The target was UTP--glucose-1-phosphate uridylyltransferase from Corynebacterium.

Target sequence: MLDDDEDYFAVMLPDDVIEPTAAMSEMIRVRQEHGGSVLLAVEVDRAHVSNYGVFDIENTDEDSVKKVVGMVEKPAVEDAPSNLVATGRYLLDRAIFDALRRIEPGKGVEIQLTDAIDLLISEGHPVHVVVHDGIRHDLGNPAGFIPASVEFGLRHPKYGPALFRDFEEILEKYRPHYEEM

Starting nanobody sequence: QVQLQESGGGLVQAGGSLRLSCAASGRTISSYTMGWFRKAPGKEREFVAAIYRSSDIKYYADSVKGRFAFSRDNAKNTVYLQMNSLKPEDTAVYYCVATLVGRRILTGDTRNAYWGQGTQVTVSS

Computed backbone of the complex, before any changes:
């Protein structure tokens, strides 16, 4: 149950892994300066933008902060407004709940956050992104999820060394299988 | 990619009604914010109405609120503008517009929008 006194809340989606940074603190600072909602963006290769929610942006005084003027889910590459994509970190103003209720639930199988954010922008709600320069992995695809989990585990200060040895053993077990092909 | 074809224009007396249609091909309109603009001689093109993508949420210019009604039929890949209580100042070429981001229609920013050819509406005194 949300506290009705709060003007915003944070959402962290589990299908993206972002390297530890001060990203959330930066997003809070940006909300304090600009108001509204703040998202975390990364730049991806143009060939891959169709897998993500993509921002349409305008520059601000800060190179790492962009004003969001639109947002589109999984556009065709030729239609994508930028190479900046959503990363599963959201600092959302309470206004998002009204927008989510107004998006038609029968369009597709589920309500999409991208449509709700774009609706808020359309109605004059301020939205900004902080551009993150950390390592990003796609957890929504097994080819992305598994390598990201391995890298995240190997960086763990306590378990990393043992996991490294475990992964070496797994790879050696399968090396003849792939290298003889 | 999106091709838009307007129809339903014509001559009507003040106080009358017309229904404009805009049929789309190439893409499904449900993922687009759809809009109507109009251009009268000697005036700049102006926003008339929009229907937001993935929804029944509608916006109207103040000059048409209460008189015009925008609708979308996803099964026919078509949008409609019902125009009631028409006035001579509604005389214009009406254009159908499609865009992925809603801000662009509502602010008159039509960068990367798809446009129809236009249909003439003439309202006589």
């Amino acid at each position: 149950m949300l506290d009705d006194d709060e003007d915003y809340f944070a959402v962290m989606l589990p299908d993206d892994v972002i390297e530890p940074t001060a990203a959330m603190s930066e997003m809070i600072r940006v909300r304090q300066e600009h108001g509204g909602s703040v998202l975390l963006a990364v730049e991806v290769d143009r060939a891959h933008v169709s897998n993500y929610g993509v921002f349409d942006i305008e520059n601000t005084d800060e190179d790492s902060v962009k004003k969001v003027v639109g947002m589109v889910e999984k556009p065709a590459v030729e239609d994508a407004p930028s190479n900046l994509v959503a990363t599963g970190r959201y600092l959302l103003d309470r206004a998002i709940f009204d927008a989510l209720r107004r998006i038609e639930p029968g369009k597709g199988v589920e309500i999409q956050l991208t449509d709700a954010i774009d609706l808020l922008i359309s109605e004059g709600h301020p939205v900004h992104v902080v551009v993150h320069d950390g390592i990003r992995h796609d957890l929504g695809n097994p080819a992305g999820f598994i390598p990201a989990s391995v890298e995240f585990g190997l960086r763990h200060p306590k378990y990393g060394p043992a996991l490294f040895r475990d992964f070496e053993e797994i790879l050696e077990k399968y090396r003849p299988h792939y290298e003889e092909m | 990619q999106v091709q838009l074809q307007e129809s339903g224009g014509g001559l009507v007396q003040a106080g009358g009604s017309l229904r404009l249609s805009c049929a789309a091909s190439g893409r499904t309109i449900s993922s687009y914010t759809m809009g109507w603009f109009r251009k009268a001689p000697g005036k700049e093109r102006e926003f008339v109405a929009a229907i937001y993508r993935s929804s029944d949420i509608k916006y109207y210019a103040d000059s048409v609120k209460g008189r015009f009604a925008f609708s979308r039929d996803n099964a026919k890949n078509t949008v409609y503008l019902q125009m009631n209580s028409l006035k001579p100042e509604d005389t214009a070429v009406y254009y159908c517009v499609a865009t992925l981001v809603g801000r662009r229609i509502l602010t008159g920013d039509t960068r990367n929008a798809y446009w129809g050819q236009g249909t003439q509406v003439t309202v006589s005194s």

Nothing was measured: every structure and outcome described here was a computational prediction.

The first design carried p.Tyr52Phe + p.Ser54Tyr + p.Leu100Val + p.Asp109Asn. In the binder's CDR2, Tyr52 had hydrogen-bonded to target Asp115, Asp118 and Leu119, and Ser54 to target Glu104 and Asp115. In CDR3, Leu100 had rested on target Val72 and Asp79, while Asp109 was free. Predicted binding after these substitutions was reduced. No reliable complex emerged, though lost CDR2 hydrogen bonds were a plausible cause.

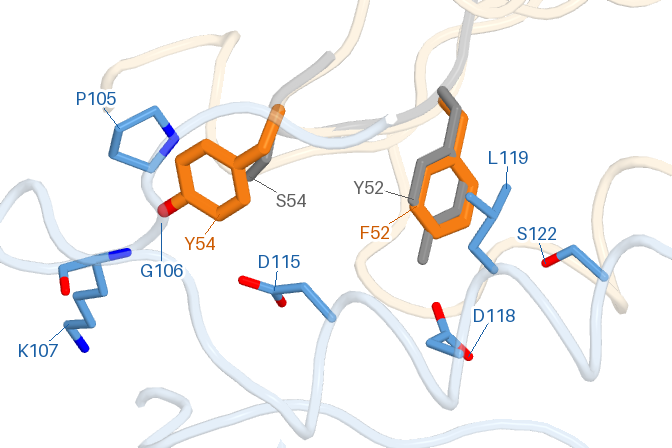
Substitutions p.Tyr52Phe + p.Ser54Tyr near target Asp115 and Asp118, with old side chains gray, new ones orange and target residues blue. Throughout, dashed lines are the polar contacts of just the one model drawn; the discussion ignores those that don't recur across predictions.

Again from the starting sequence, p.Ser54Tyr + p.Leu100Val + p.Thr107Gln repeated two substitutions and replaced a threonine without a steady partner. This variant's predicted affinity decreased sharply. Its placement was also uncertain, casting suspicion on the shared bulky Tyr54 or shortened Val100.

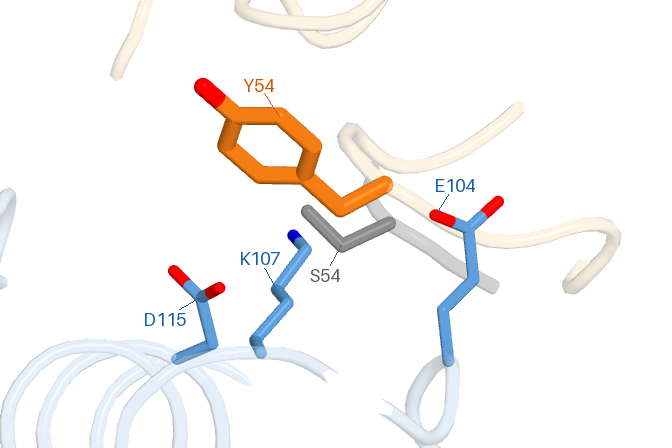
Substitution p.Ser54Tyr near target Glu104, Lys107 and Asp115.

Next, p.Leu100Pro + p.Arg103Ala + p.Thr107Arg altered CDR3, where Arg103 had lain against target Val69 and Ile121 and bonded through its backbone to Ser122. The nanobody ended up a stronger predicted binder and became the baseline. Pro100 touched target Asp79, and Ala103 fitted against target Ile121 and Ser122, its backbone now bonding to Asp118. Binder Arg107 found no partner, but Tyr32 gained a bond to target Asp79. Rigid proline and small alanine may have seated the loop better.

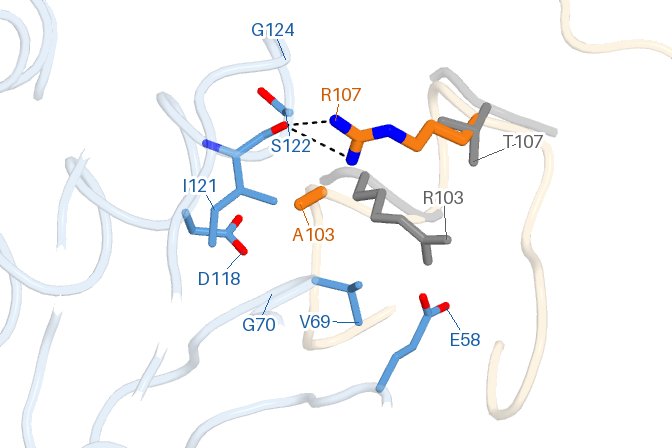
Substitutions p.Arg103Ala + p.Thr107Arg near target Val69, Ile121 and Ser122.

In p.Ser54Asn + p.Asp56Asn + p.Asn112Gly, only the serine had held a steady contact, with target Asp115. Modelled binding improved, and this design became the baseline. Asn54 kept the Asp115 bond, and both new asparagines bonded to target Glu104, Asn54 through its backbone. Binder Arg107 now reached target Asp56 and Val69. Replacing an acid with a neutral amide beside a glutamate plausibly helped.

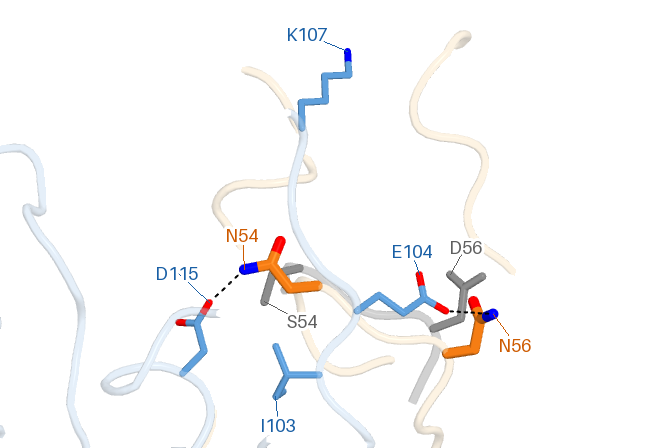
Substitutions p.Ser54Asn + p.Asp56Asn near target Glu104 and Asp115.

The design p.Tyr52Phe + p.Ile57Val + p.Lys58Thr + p.Pro100Glu removed Tyr52's hydroxyl and the proline beside target Asp79. Ile57 had leaned on target Arg102 and Leu119, and Lys58 on nothing. Computed affinity fell steeply. Phe52 and Val57 preserved their packing, but Glu100 brought a negative charge close to target Asp79, making repulsion the likeliest explanation.

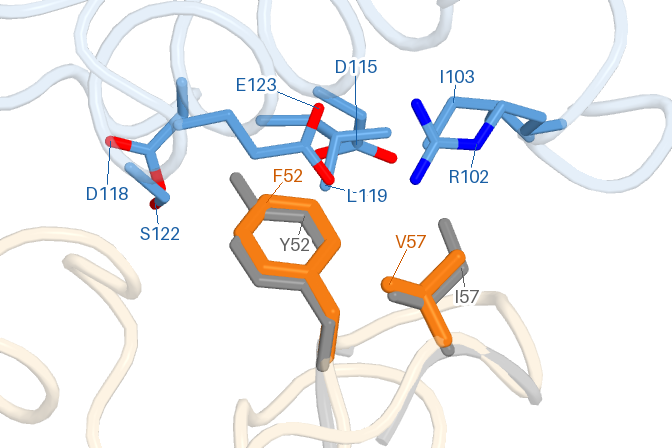
Substitutions p.Tyr52Phe + p.Ile57Val near target Arg102, Asp118 and Leu119.

With p.Arg27Asn + p.Tyr32Lys + p.Tyr52Leu, the changes extended to CDR1, where Arg27 had formed salt bridges with target Glu78 and Asp79, and Tyr32 had bonded to Asp79. The result was a much weaker predicted binder. Lys32 paired with target Asp79, but Asn27 disengaged and Leu52 only grazed target Leu119. The new salt bridge apparently could not replace the arginine and aromatic contacts.

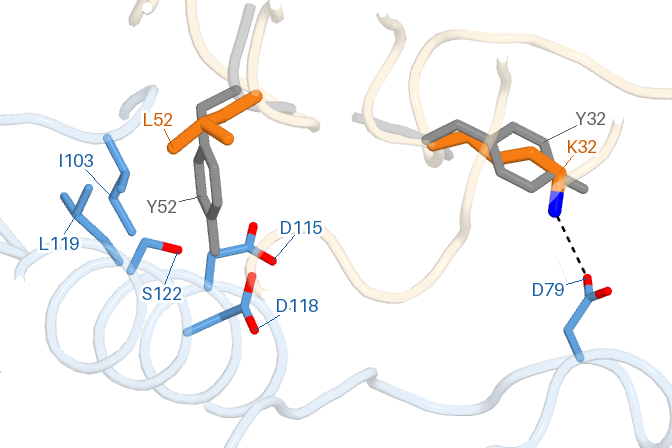
Substitutions p.Tyr52Leu + p.Tyr32Lys near target Asp79, Asp118 and Leu119.

Then came p.Tyr52Phe + p.Arg107Thr + p.Asp109Asn. Tyr52 had bonded to the target's Asp118 helix, Arg107 had held target Asp56 and Val69, and binder Asp109 had sat near that same Asp56. Predicted binding was essentially unchanged, so the baseline stayed. Phe52 still covered the helix, while Thr107 and Asn109 made no lasting contact. The ring may have mattered more than its hydroxyl, and relieved repulsion may have offset the lost salt bridge.

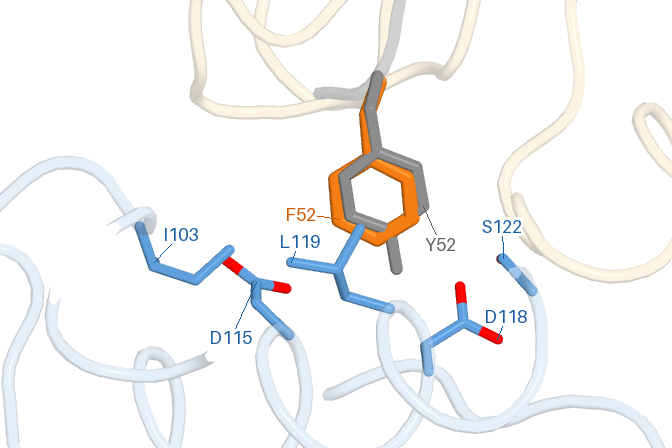
Substitution p.Tyr52Phe near target Ile103, Asp118 and Leu119.

Before p.Arg27Lys + p.Ile57Leu + p.Val101Tyr + p.Arg104Ala, binder Val101 had nestled against target Gly70, Val72 and Pro81, Arg104 had paired with target Asp56, and Arg27 and Ile57 had their earlier partners. The variant's expected affinity decreased greatly. Leu57 kept its packing and Tyr101 reached target Asp79, but Lys27 made only glancing contact, and target Asp56 lost its bridges to binder positions 104 and 107. Those missing charge pairs probably contributed.

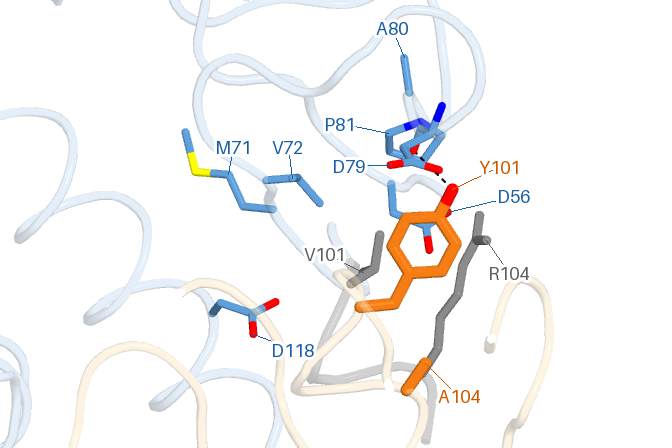
Substitutions p.Val101Tyr + p.Arg104Ala near target Asp56, Val72 and Pro81.

In p.Ser55Lys + p.Asn56Ile + p.Gly102Asp + p.Leu106Ala, the serine had brushed target Arg102 and Glu104, and the asparagine had bonded to Glu104. The glycine's backbone had bonded to target Asp118, and the leucine had touched target Ser122. The nanobody came out a far weaker predicted binder. No dependable structure was available to explain this, although an acid beside target Asp118 could have been repelled.

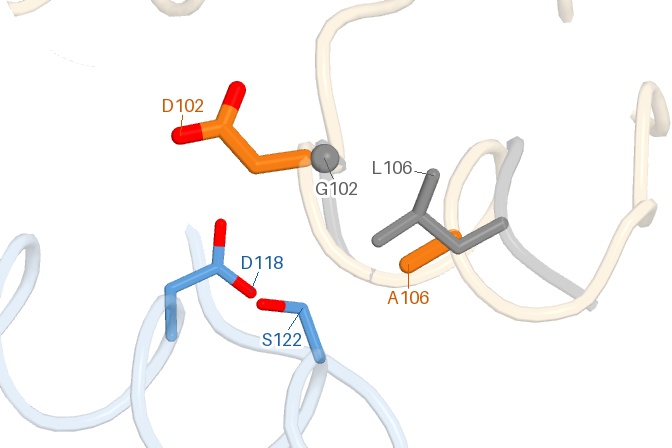
Substitutions p.Gly102Asp + p.Leu106Ala near target Asp118 and Ser122.

The design p.Asn56Asp + p.Pro100Leu + p.Ala103Arg + p.Arg107Thr restored starting residues at positions that had contacted target Glu104, Asp79, Asp118 and Asp56, respectively. Modelled binding was greatly reduced. Binder Asp56 scarcely reached target Glu104, Arg103 approached the like-charged target Lys67, and Thr107 lost contact. Leu100 regained target Val72, seemingly too little to offset the poorer charge matching.

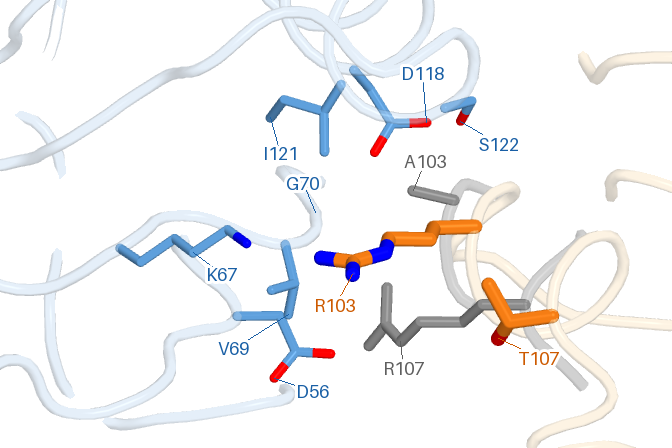
Substitutions p.Ala103Arg + p.Arg107Thr near target Asp56, Lys67 and Asp118.

Next, p.Tyr52His + p.Arg53Asn + p.Pro100Phe replaced the ring on the target helix, the proline at target Asp79, and an arginine that had bridged to target Asp115 and bonded to the Met71 backbone. Predicted affinity dropped heavily. The binder could not be placed with confidence, so the cause remained open; disturbing neighbouring CDR2 anchors was one possibility.

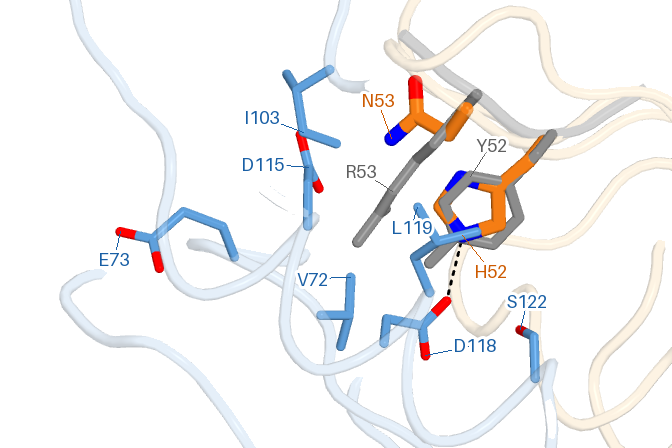
Substitutions p.Tyr52His + p.Arg53Asn near target Asp115 and Asp118.

Another set of reversions, p.Asn54Ser + p.Pro100Leu + p.Arg107Thr, changed the partners of target Glu104, Asp115, Asp79 and Asp56. It left a much weaker binder in the prediction. Ser54 bonded to target Lys107 instead, Leu100 touched target Val72 and Asp79, and Thr107 was unengaged. Since Thr107 had been tolerated earlier, albeit alongside Asn109, positions 54 and 100 were the stronger suspects.

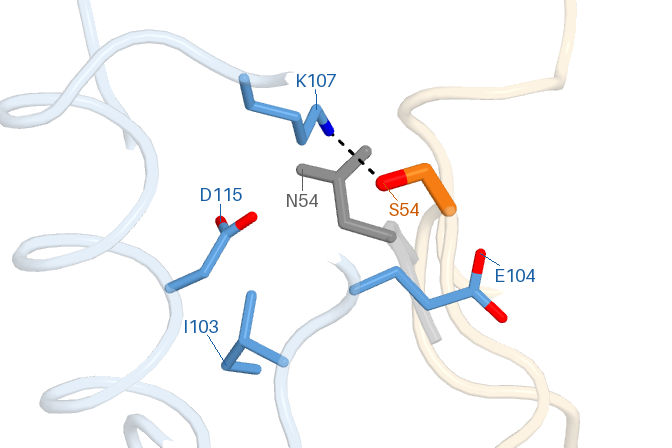
Substitution p.Asn54Ser near target Glu104, Lys107 and Asp115.

The substitutions p.Asn54Arg + p.Ser55Arg + p.Gly102Leu enlarged two residues beside target Glu104 and the glycine bonded to target Asp118. Computed binding was sharply reduced. Both arginines paired with target Asp115 and Leu102 touched target Ser122, but the backbone bond to Asp118 vanished, as did binder Tyr59's bond to target Glu123. The added bulk may have pushed the binder out of register with the helix.

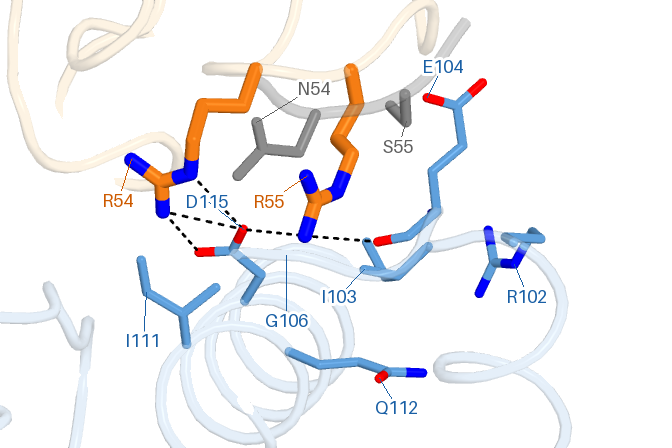
Substitutions p.Ser55Arg + p.Asn54Arg near target Ile103, Glu104 and Asp115.

In p.Arg27His + p.Gly102Arg + p.Leu106Thr + p.Arg107Ser, the old residues had engaged the target's Glu78–Asp79 pair, Asp118, Ser122 and Asp56, respectively. This variant's modelled affinity decreased steeply. Binder Arg102 formed a salt bridge with target Asp118, but Tyr52 lost its hold there, and the other new residues made little or no contact. The arginine seemed to compete with Tyr52 for the same surface.

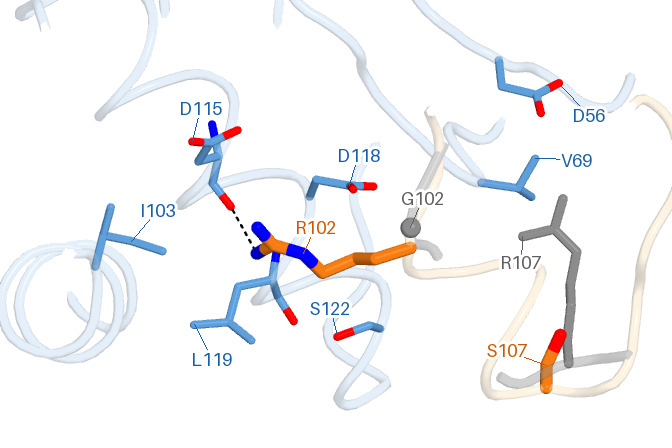
Substitutions p.Gly102Arg + p.Arg107Ser near target Asp56, Asp118 and Leu119.

Of the residues replaced in p.Thr28Ser + p.Ser31Asp + p.Ile57Val + p.Thr99Ser, only Ile57 had steadily touched the target, at Arg102 and Leu119. The nanobody ended up a stronger predicted binder and became the baseline. Val57 kept the same partners, binder Asn54 gained packing against target Lys107, and Tyr32 lost its bond to target Asp79. These small shifts did not explain the gain.

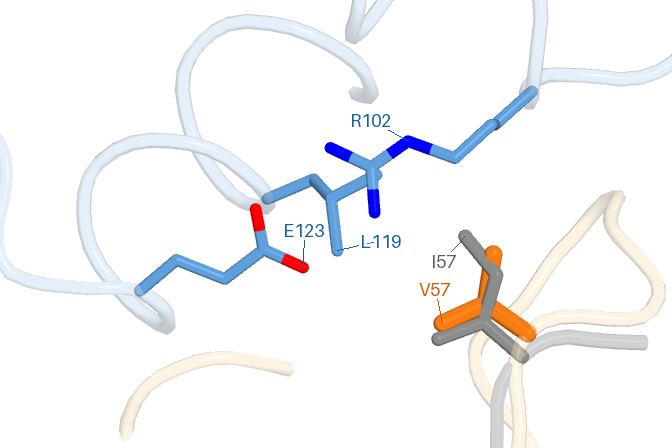
Substitution p.Ile57Val near target Arg102 and Leu119.

The design p.Tyr52Lys + p.Arg53Asn + p.Val101Tyr + p.Arg107Asn changed the CDR2 pair gripping target Asp115 and Asp118, and the CDR3 partners of target Val72 and Asp56. Predicted binding was much reduced. Lys52 paired with target Asp118 and Tyr101 bonded to the target Asp79 backbone, but both new asparagines hardly made contact, and binder Asn54 and Gly102 lost their hydrogen bonds. The surrounding network had probably loosened.

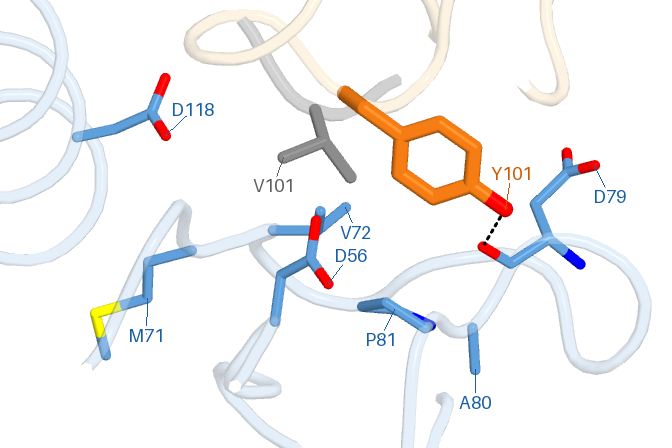
Substitution p.Val101Tyr near target Val72, Asp79 and Pro81.

The best design overall combined p.Leu100Pro + p.Arg103Ala + p.Thr107Arg, then p.Ser54Asn + p.Asp56Asn + p.Asn112Gly, then p.Thr28Ser + p.Ser31Asp + p.Ile57Val + p.Thr99Ser. It was predicted to bind far better than the starting nanobody, with a confidently modelled interface.

Final sequence: QVQLQESGGGLVQAGGSLRLSCAASGRSISDYTMGWFRKAPGKEREFVAAIYRNSNVKYYADSVKGRFAFSRDNAKNTVYLQMNSLKPEDTAVYYCVASPVGARILRGDTRGAYWGQGTQVTVSS

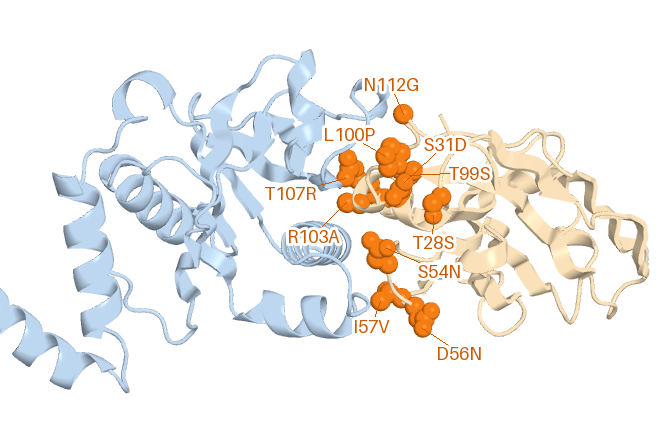
The final complex, with the target pale blue, the binder pale orange and side chains differing from the start as orange spheres.

The predictions favored a binder that met this target's acidic residues with positive charges and hydrogen bonds while staying compact against its Asp115–Glu123 helix. In CDR2, that meant a tyrosine or phenylalanine ring at 52, arginine at 53, neutral amides at 54 and 56, a modest hydrophobic residue at 57 and a hydrogen-bonding tyrosine at 59. In CDR3, it meant proline at 100, valine at 101, glycine at 102, alanine at 103 and leucine at 106. Binder Arg27 served target Asp79, and binder Arg104 and Arg107 served target Asp56, though Arg107 was dispensable in one combination.

Because substitutions always came in groups, each preference remained an inference. The predictions disfavored acids facing target Asp79, Glu104 or Asp118, bulky residues at binder positions 54, 101 and 102, and new salt bridges gained at the expense of existing packing and backbone hydrogen bonds.